Changes to a minibinder against peptidyl-tRNA hydrolase

The target is peptidyl-tRNA hydrolase, and the binder is a helical minibinder of 71 residues.

Target sequence: MEREIVQYHIVNSDLIKAYNVPSSKMSVQIGHGCTIIAVEYGHTNLFKEWYGERGNKQKKIVLRGKEKELNKLIELGAIPVYDNGINHVPPGSMTEVVFPPMPKEEAPKIIKRLQIYNG

Starting binder: MSRLRLTPEEARERARYFVRHQTRYAKTEKQRFGILYLLFRAEGYTKEQAQAKAEQVLAVVRELLAAGVAQ

The site runs from target E40, Y41 and the H43–L46 stretch, across a largely nonpolar patch (G77, I79, F99, P100), to I74 and E75, with E106 at its edge. Every structure, gain, loss and neutral effect described here is a computational estimate, not a measurement. Each variant is made from and compared with the parent, the best design so far.

Y17I/I35M/L38F alters both contacting helices. Binder Y17 in helix 1 hydrogen-bonds to target E40, while in helix 2, I35 rests on target G77 and I79, and L38 on G77, F99 and P100. The set appears strongly detrimental to predicted binding and is dropped. I17 has no stable contact, M35 keeps only I79, and F38 adds target M102. Losing the hydroxyl that bonds to E40 is a plausible cost, though no change is isolated.

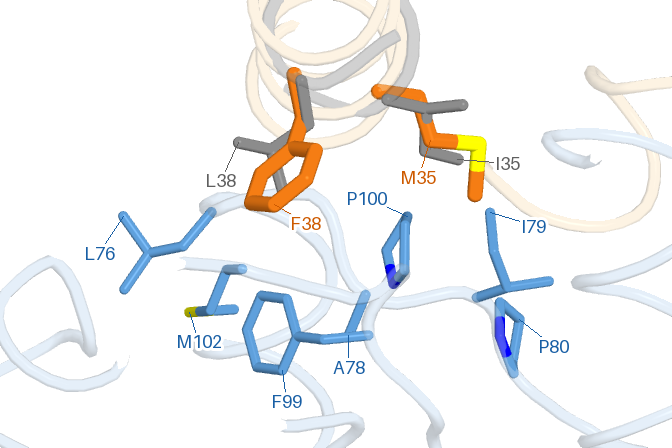
L38F and I35M near target I79, F99, P100 and M102, with old side chains gray, new ones orange and target residues blue. These views use one predicted model apiece and draw its polar contacts as dashes; the text goes by what most predictions agree on, which may be fewer bonds.

Y17R/Q31R/L39R puts arginine where binder Y17 meets target E40, Q31 meets I74 and E75, and L39 meets Y41. In the model this probably impairs binding severely, so the parent stays. The variant cannot be placed reliably on the target, which leaves the cause open. Added positive charge is apparently not enough, even beside acidic residues.

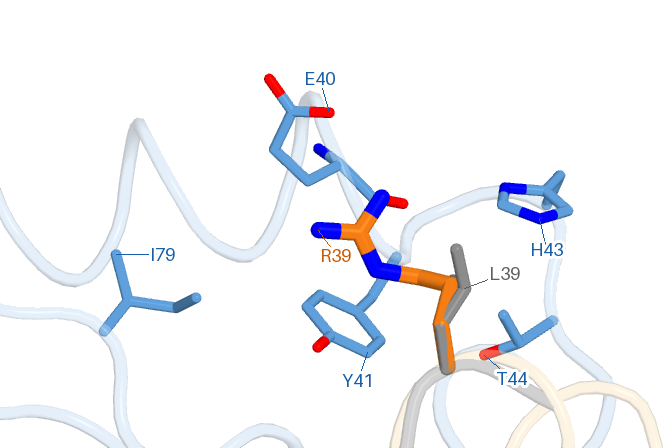
L39R, overlaid on the parent's pose, near target E40, Y41 and H43.

R41H replaces the binder arginine that forms a salt bridge with target E106. The computed binding call is essentially no change, and R41 stays. The shorter, mostly neutral histidine only grazes E106, suggesting that this salt bridge contributes little.

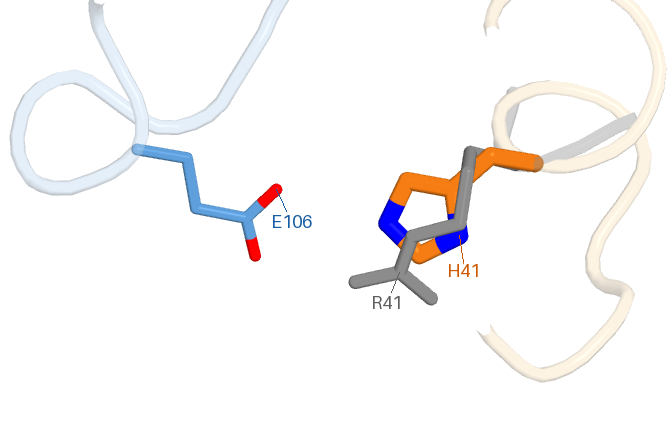
R41H beside target E106.

A42E changes a binder alanine that nestles against target Y41, T44 and L46, its backbone hydrogen-bonded to those of N45 and L46. The change appears beneficial to predicted binding and enters the parent. E42 lies against target Y41 and P100 without those backbone bonds. Elsewhere, binder Q31 gains a bond to the target N71 backbone, I35 shifts from target I79 to I74, and the E106 salt bridge goes. Helix 2 may be settling differently, but the contacts do not clearly explain the gain.

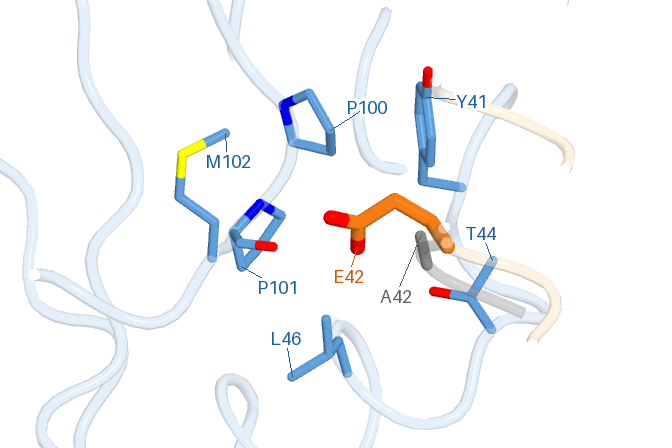
A42E among target Y41, T44, L46 and P100.

E43L replaces the binder glutamate that touches and hydrogen-bonds to target H43. It probably impairs modelled binding greatly and is discarded. Leucine makes only glancing contact with target H43 and T44. Its side chain cannot hydrogen-bond, which likely makes it a poor partner for this polar loop.

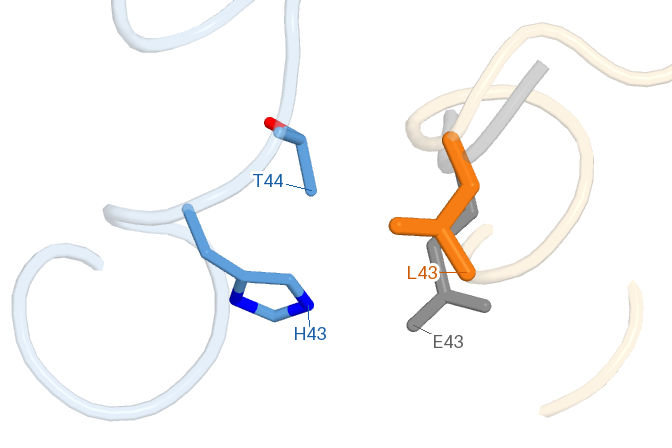
E43L beside target H43 and T44.

In Y25N/L39A/E42K, the outgoing binder Y25 lies on target I79 and P80, with a backbone hydrogen bond to Y82. L39 touches target Y41, and E42 touches Y41 and P100. The predicted binding call is a large loss, and the parent stands. No dependable bound structure emerges. Shrinking the tyrosine and leucine may remove needed packing, but the charge reversal could also contribute.

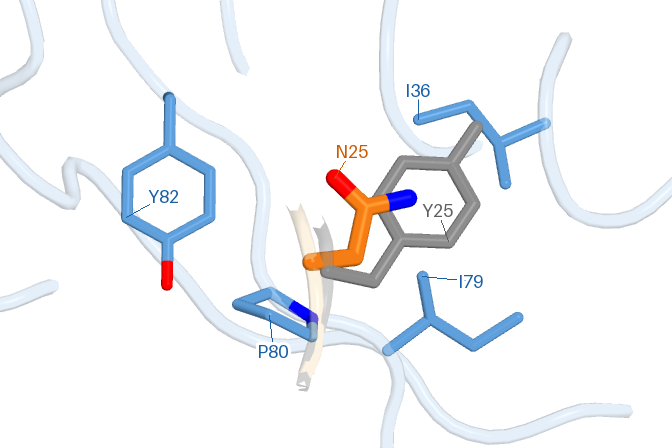
Y25N, overlaid on the parent's pose, near target I36, I79, P80 and Y82.

Q22L/Q31L/L38M replaces binder Q22, which hydrogen-bonds to target E40, Q31, which meets N71, I74 and E75, and L38, which covers G77, F99 and P100. The combination appears highly detrimental to modelled binding and is not kept. The binder's placement becomes uncertain. Leucine cannot supply the glutamines' side-chain hydrogen bonds, which is one possible cause.

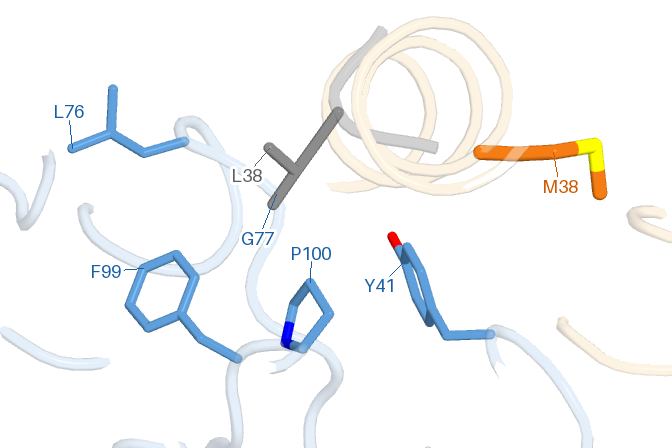
L38M, overlaid on the parent's pose, near target G77, F99 and P100.

I35M/L39I/E42A acts on helix 2, where binder I35 touches target I74 and G77, L39 touches Y41, and E42 touches Y41 and P100. It probably improves predicted binding and becomes the parent, undoing A42E. M35 reaches target I79, I39 keeps Y41, and A42 recovers its backbone bonds to N45 and L46. The E106 salt bridge returns, while binder Y25 trades target P80 and Y82 for E40. Nonpolar packing combined with backbone pairing may explain the gain. I35M was also in the first variant, so its own contribution is unclear.

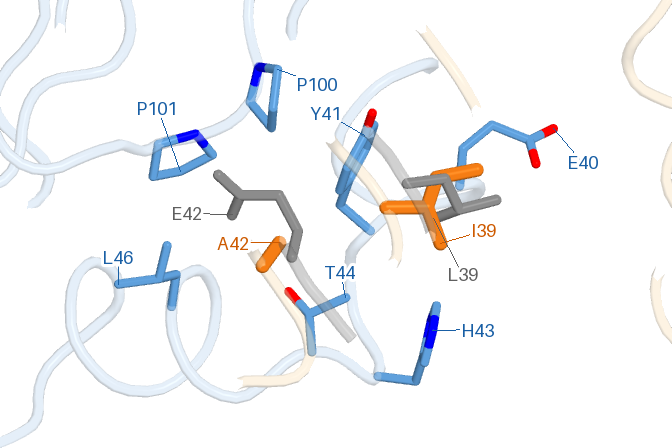
E42A and L39I near target Y41, T44 and L46.

Q31G/M35R/I39H changes the binder residues lying on target I74 and E75, on I79 and on Y41, respectively. The computed binding call is a loss, and the parent is retained. R35 hydrogen-bonds to the target backbone at G77 and A78, and H39 does so at E40. However, G31 scarcely reaches the target, and binder E43 loses its bond to target H43. The new bonds may not repay the lost contacts and the cost of drawing polar groups out of water.

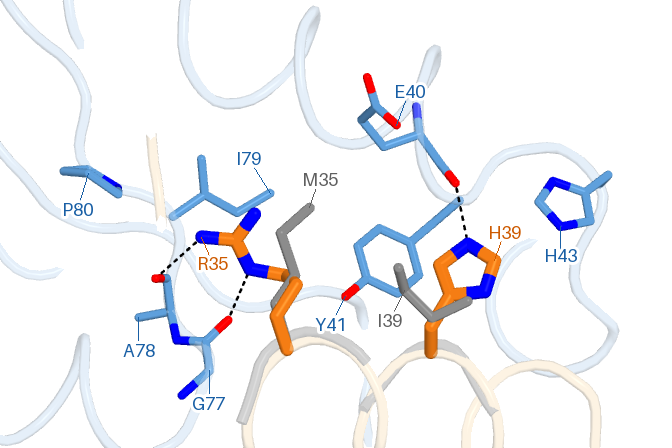
M35R and I39H near target E40, Y41, G77, A78 and I79.

V19A/Q31E/A70G includes one interface residue, binder Q31, which rests on target I74 and E75. Neither V19 nor A70 has a lasting target contact. The set appears beneficial to modelled binding, and all three changes are carried forward. E31 keeps the same neighbours, binder K30 gains a salt bridge to target E75, and binder Y25 gains a hydrogen bond to target E40. An acid beside E75 is no obvious match, so the benefit may be indirect and cannot be assigned to one change.

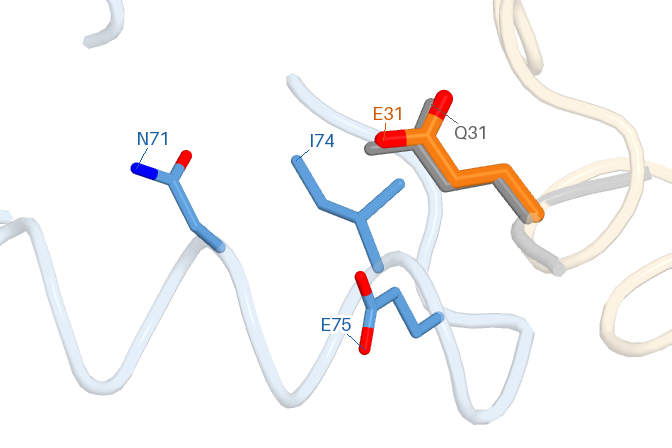
Q31E beside target N71, I74 and E75.

Y25K/K30N/E43Q alters binder Y25, now against target I36, E40 and I79, along with K30, paired with E75, and E43, which meets target H43, T44 and N45. In the model it probably impairs binding severely, and it is set aside. There is no reliable complex to inspect, though giving up an aromatic ring and a salt bridge together could well be costly.

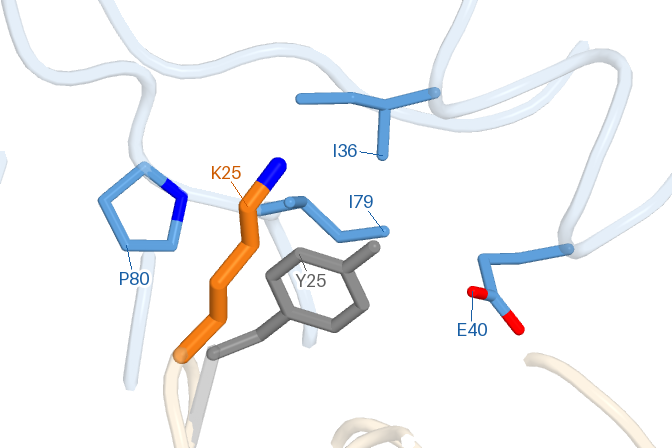
Y25K, overlaid on the parent's pose, near target I36, E40, I79 and P80.

A42L enlarges the binder alanine that sits against target Y41, T44 and L46 and pairs with the N45 and L46 backbone. The predicted binding call is a loss, so A42 stays. Leucine touches target L46, P100 and M102, but the backbone bonds disappear, as do the bond to H43 and the salt bridge to E75. Its branched bulk may displace the helix. Glutamate also gave up the backbone bonds yet helped an earlier parent, so shape, charge or context likely matters as well as size.

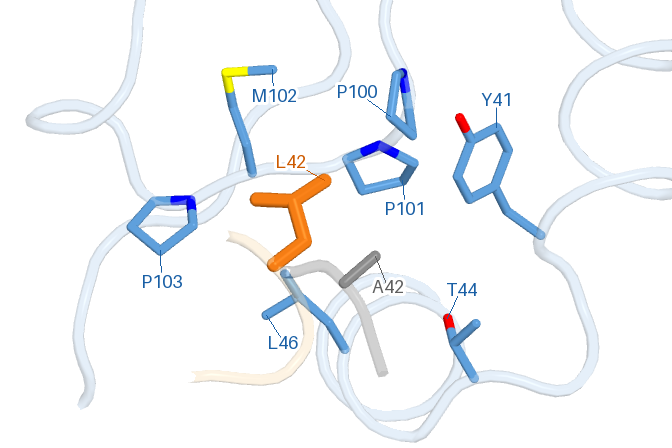
A42L among target Y41, L46, P100 and M102.

Q22K places a positive charge where binder Q22 touches and hydrogen-bonds to target E40. It appears detrimental to computed binding and is not adopted. K22 does form a salt bridge with E40, but binder Y25 loses its hydrogen bond and packing there. The lysine may compete with the tyrosine for the same carboxylate.

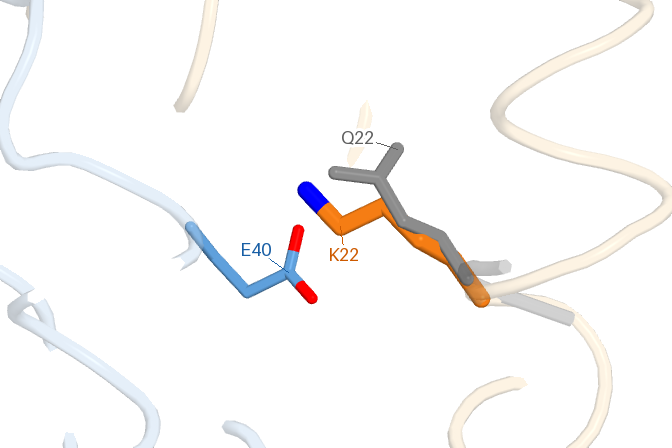
Q22K beside target E40.

K30H/I39R/A42V replaces the binder's salt-bridge partner for target E75, its isoleucine on Y41, and its alanine paired with N45 and L46. This probably impairs predicted binding, and the parent holds. H30 touches E75 without a salt bridge, and V42 lacks the backbone bonds. R39 bridges to target E40 while binder Y25 lets go of it, echoing Q22K. Any of these losses could be responsible.

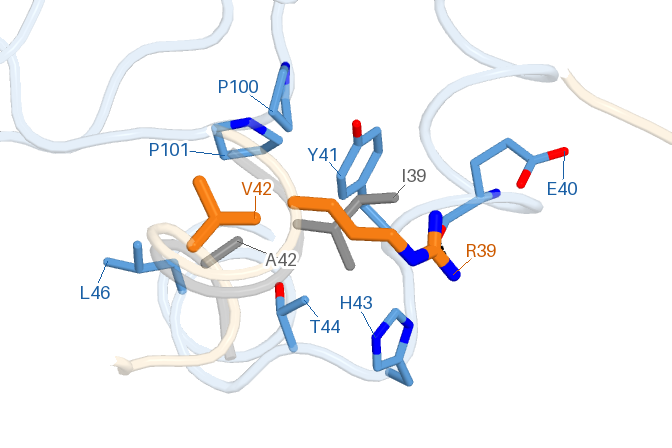
A42V and I39R near target E40, Y41, L46 and P100.

R24K changes a binder arginine that only brushes target E40. The modelled binding call is about even, and R24 remains. K24 has no persistent contact, as fits a peripheral position. Binder Y17 also loses its bond to E40 at no evident cost, so that bond alone is unlikely to explain the earlier Y17 variants.

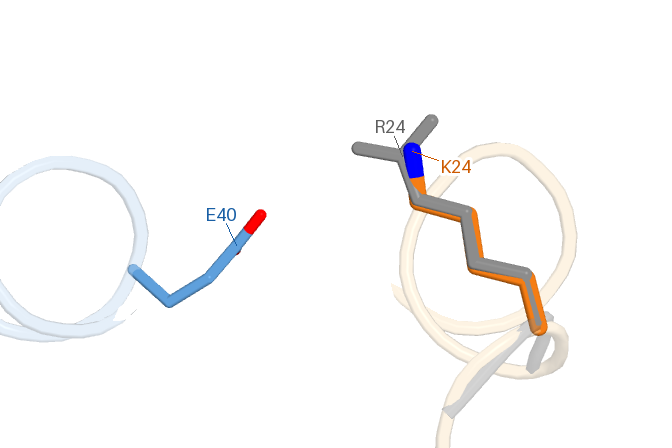
R24K near target E40.

R24M/E31A/R41K changes the same binder R24, together with E31 on target I74 and E75, and R41, bridged to E106. The set appears inconsequential for predicted binding and is not carried forward. M24 makes no stable contact, A31 keeps I74, and K41 preserves the bridge. Binder K30 loses its bridge to target E75 and Y17 its bond to E40, suggesting that neither is essential.

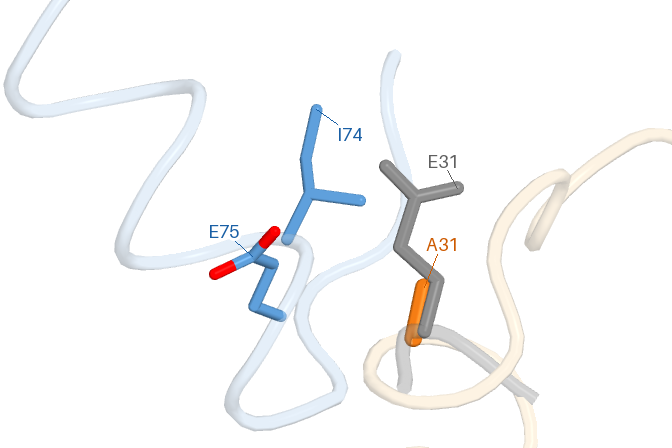
E31A beside target I74 and E75.

Q22E/Y25H/A42E changes binder Q22 and Y25, both hydrogen-bonded to target E40, and A42, paired with the target backbone at N45 and L46. It probably impairs computed binding greatly and is dropped. The model finds no trustworthy bound arrangement. Repulsion between binder E22 and target E40 is a reasonable suspect, as is the missing tyrosine. A42E helped alone in another parent, and its part here is unknown.

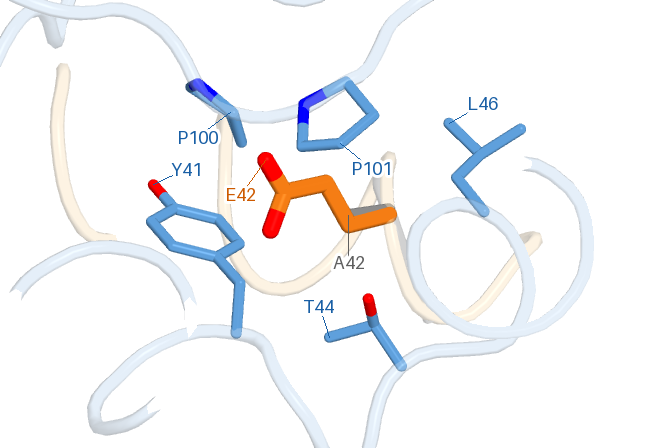
A42E, overlaid on the parent's pose, near target Y41, T44, L46 and P100.

R24E/E31Q/E43Q alters binder R24 near target E40, E31 on I74 and E75, and E43, which touches target H43 and T44 and hydrogen-bonds to H43. The predicted binding call is a loss, leaving the parent in place. E24 has no steady partner, and Q31 keeps the same neighbours. Q43 retains target T44 and the backbone bond to N45 but loses H43. As with E43L, losing the histidine is a likely cost, although the other changes may share it.

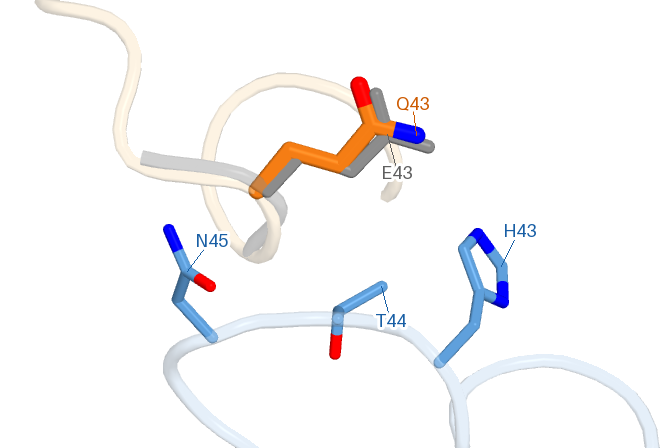
E43Q beside target H43, T44 and N45.

The best design overall is the starting binder with V19A/Q31E/I35M/L39I/A70G. It is predicted to bind far better than the start, with a confidently modelled interface.

Final binder: MSRLRLTPEEARERARYFARHQTRYAKTEKERFGMLYLIFRAEGYTKEQAQAKAEQVLAVVRELLAAGVGQ

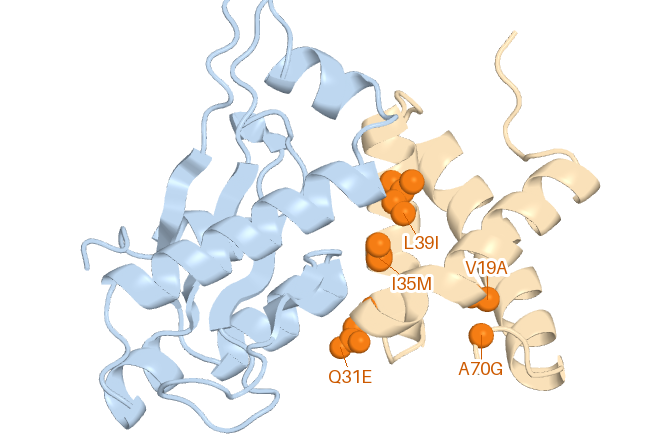
The final complex, with the target pale blue, the binder pale orange and side chains that differ from the start as orange spheres.

Against this target, the predictions favor a nonpolar strip on binder helix 2, with M35 on target I79, L38 on G77, F99 and P100, and I39 on Y41. These residues were changed only in combinations, so the support is for the group. Beside the strip, they favor glutamate at binder position 43 to hydrogen-bond with target H43, and alanine at 42 to allow backbone pairing with N45 and L46, although glutamate at 42 was preferred in one setting. On helix 1 they favor neutral hydrogen-bond donors around target E40, namely Q22 and Y25, whose ring also covers target I36 and I79.

Binder positions 24, 31 and 41 look more tolerant, and the salt bridges to target E75 and E106 seem dispensable. The predictions argue against leucine at binder 42 or 43, lysine at 22 and, less directly, replacing Y25 or putting charged side chains in the nonpolar strip.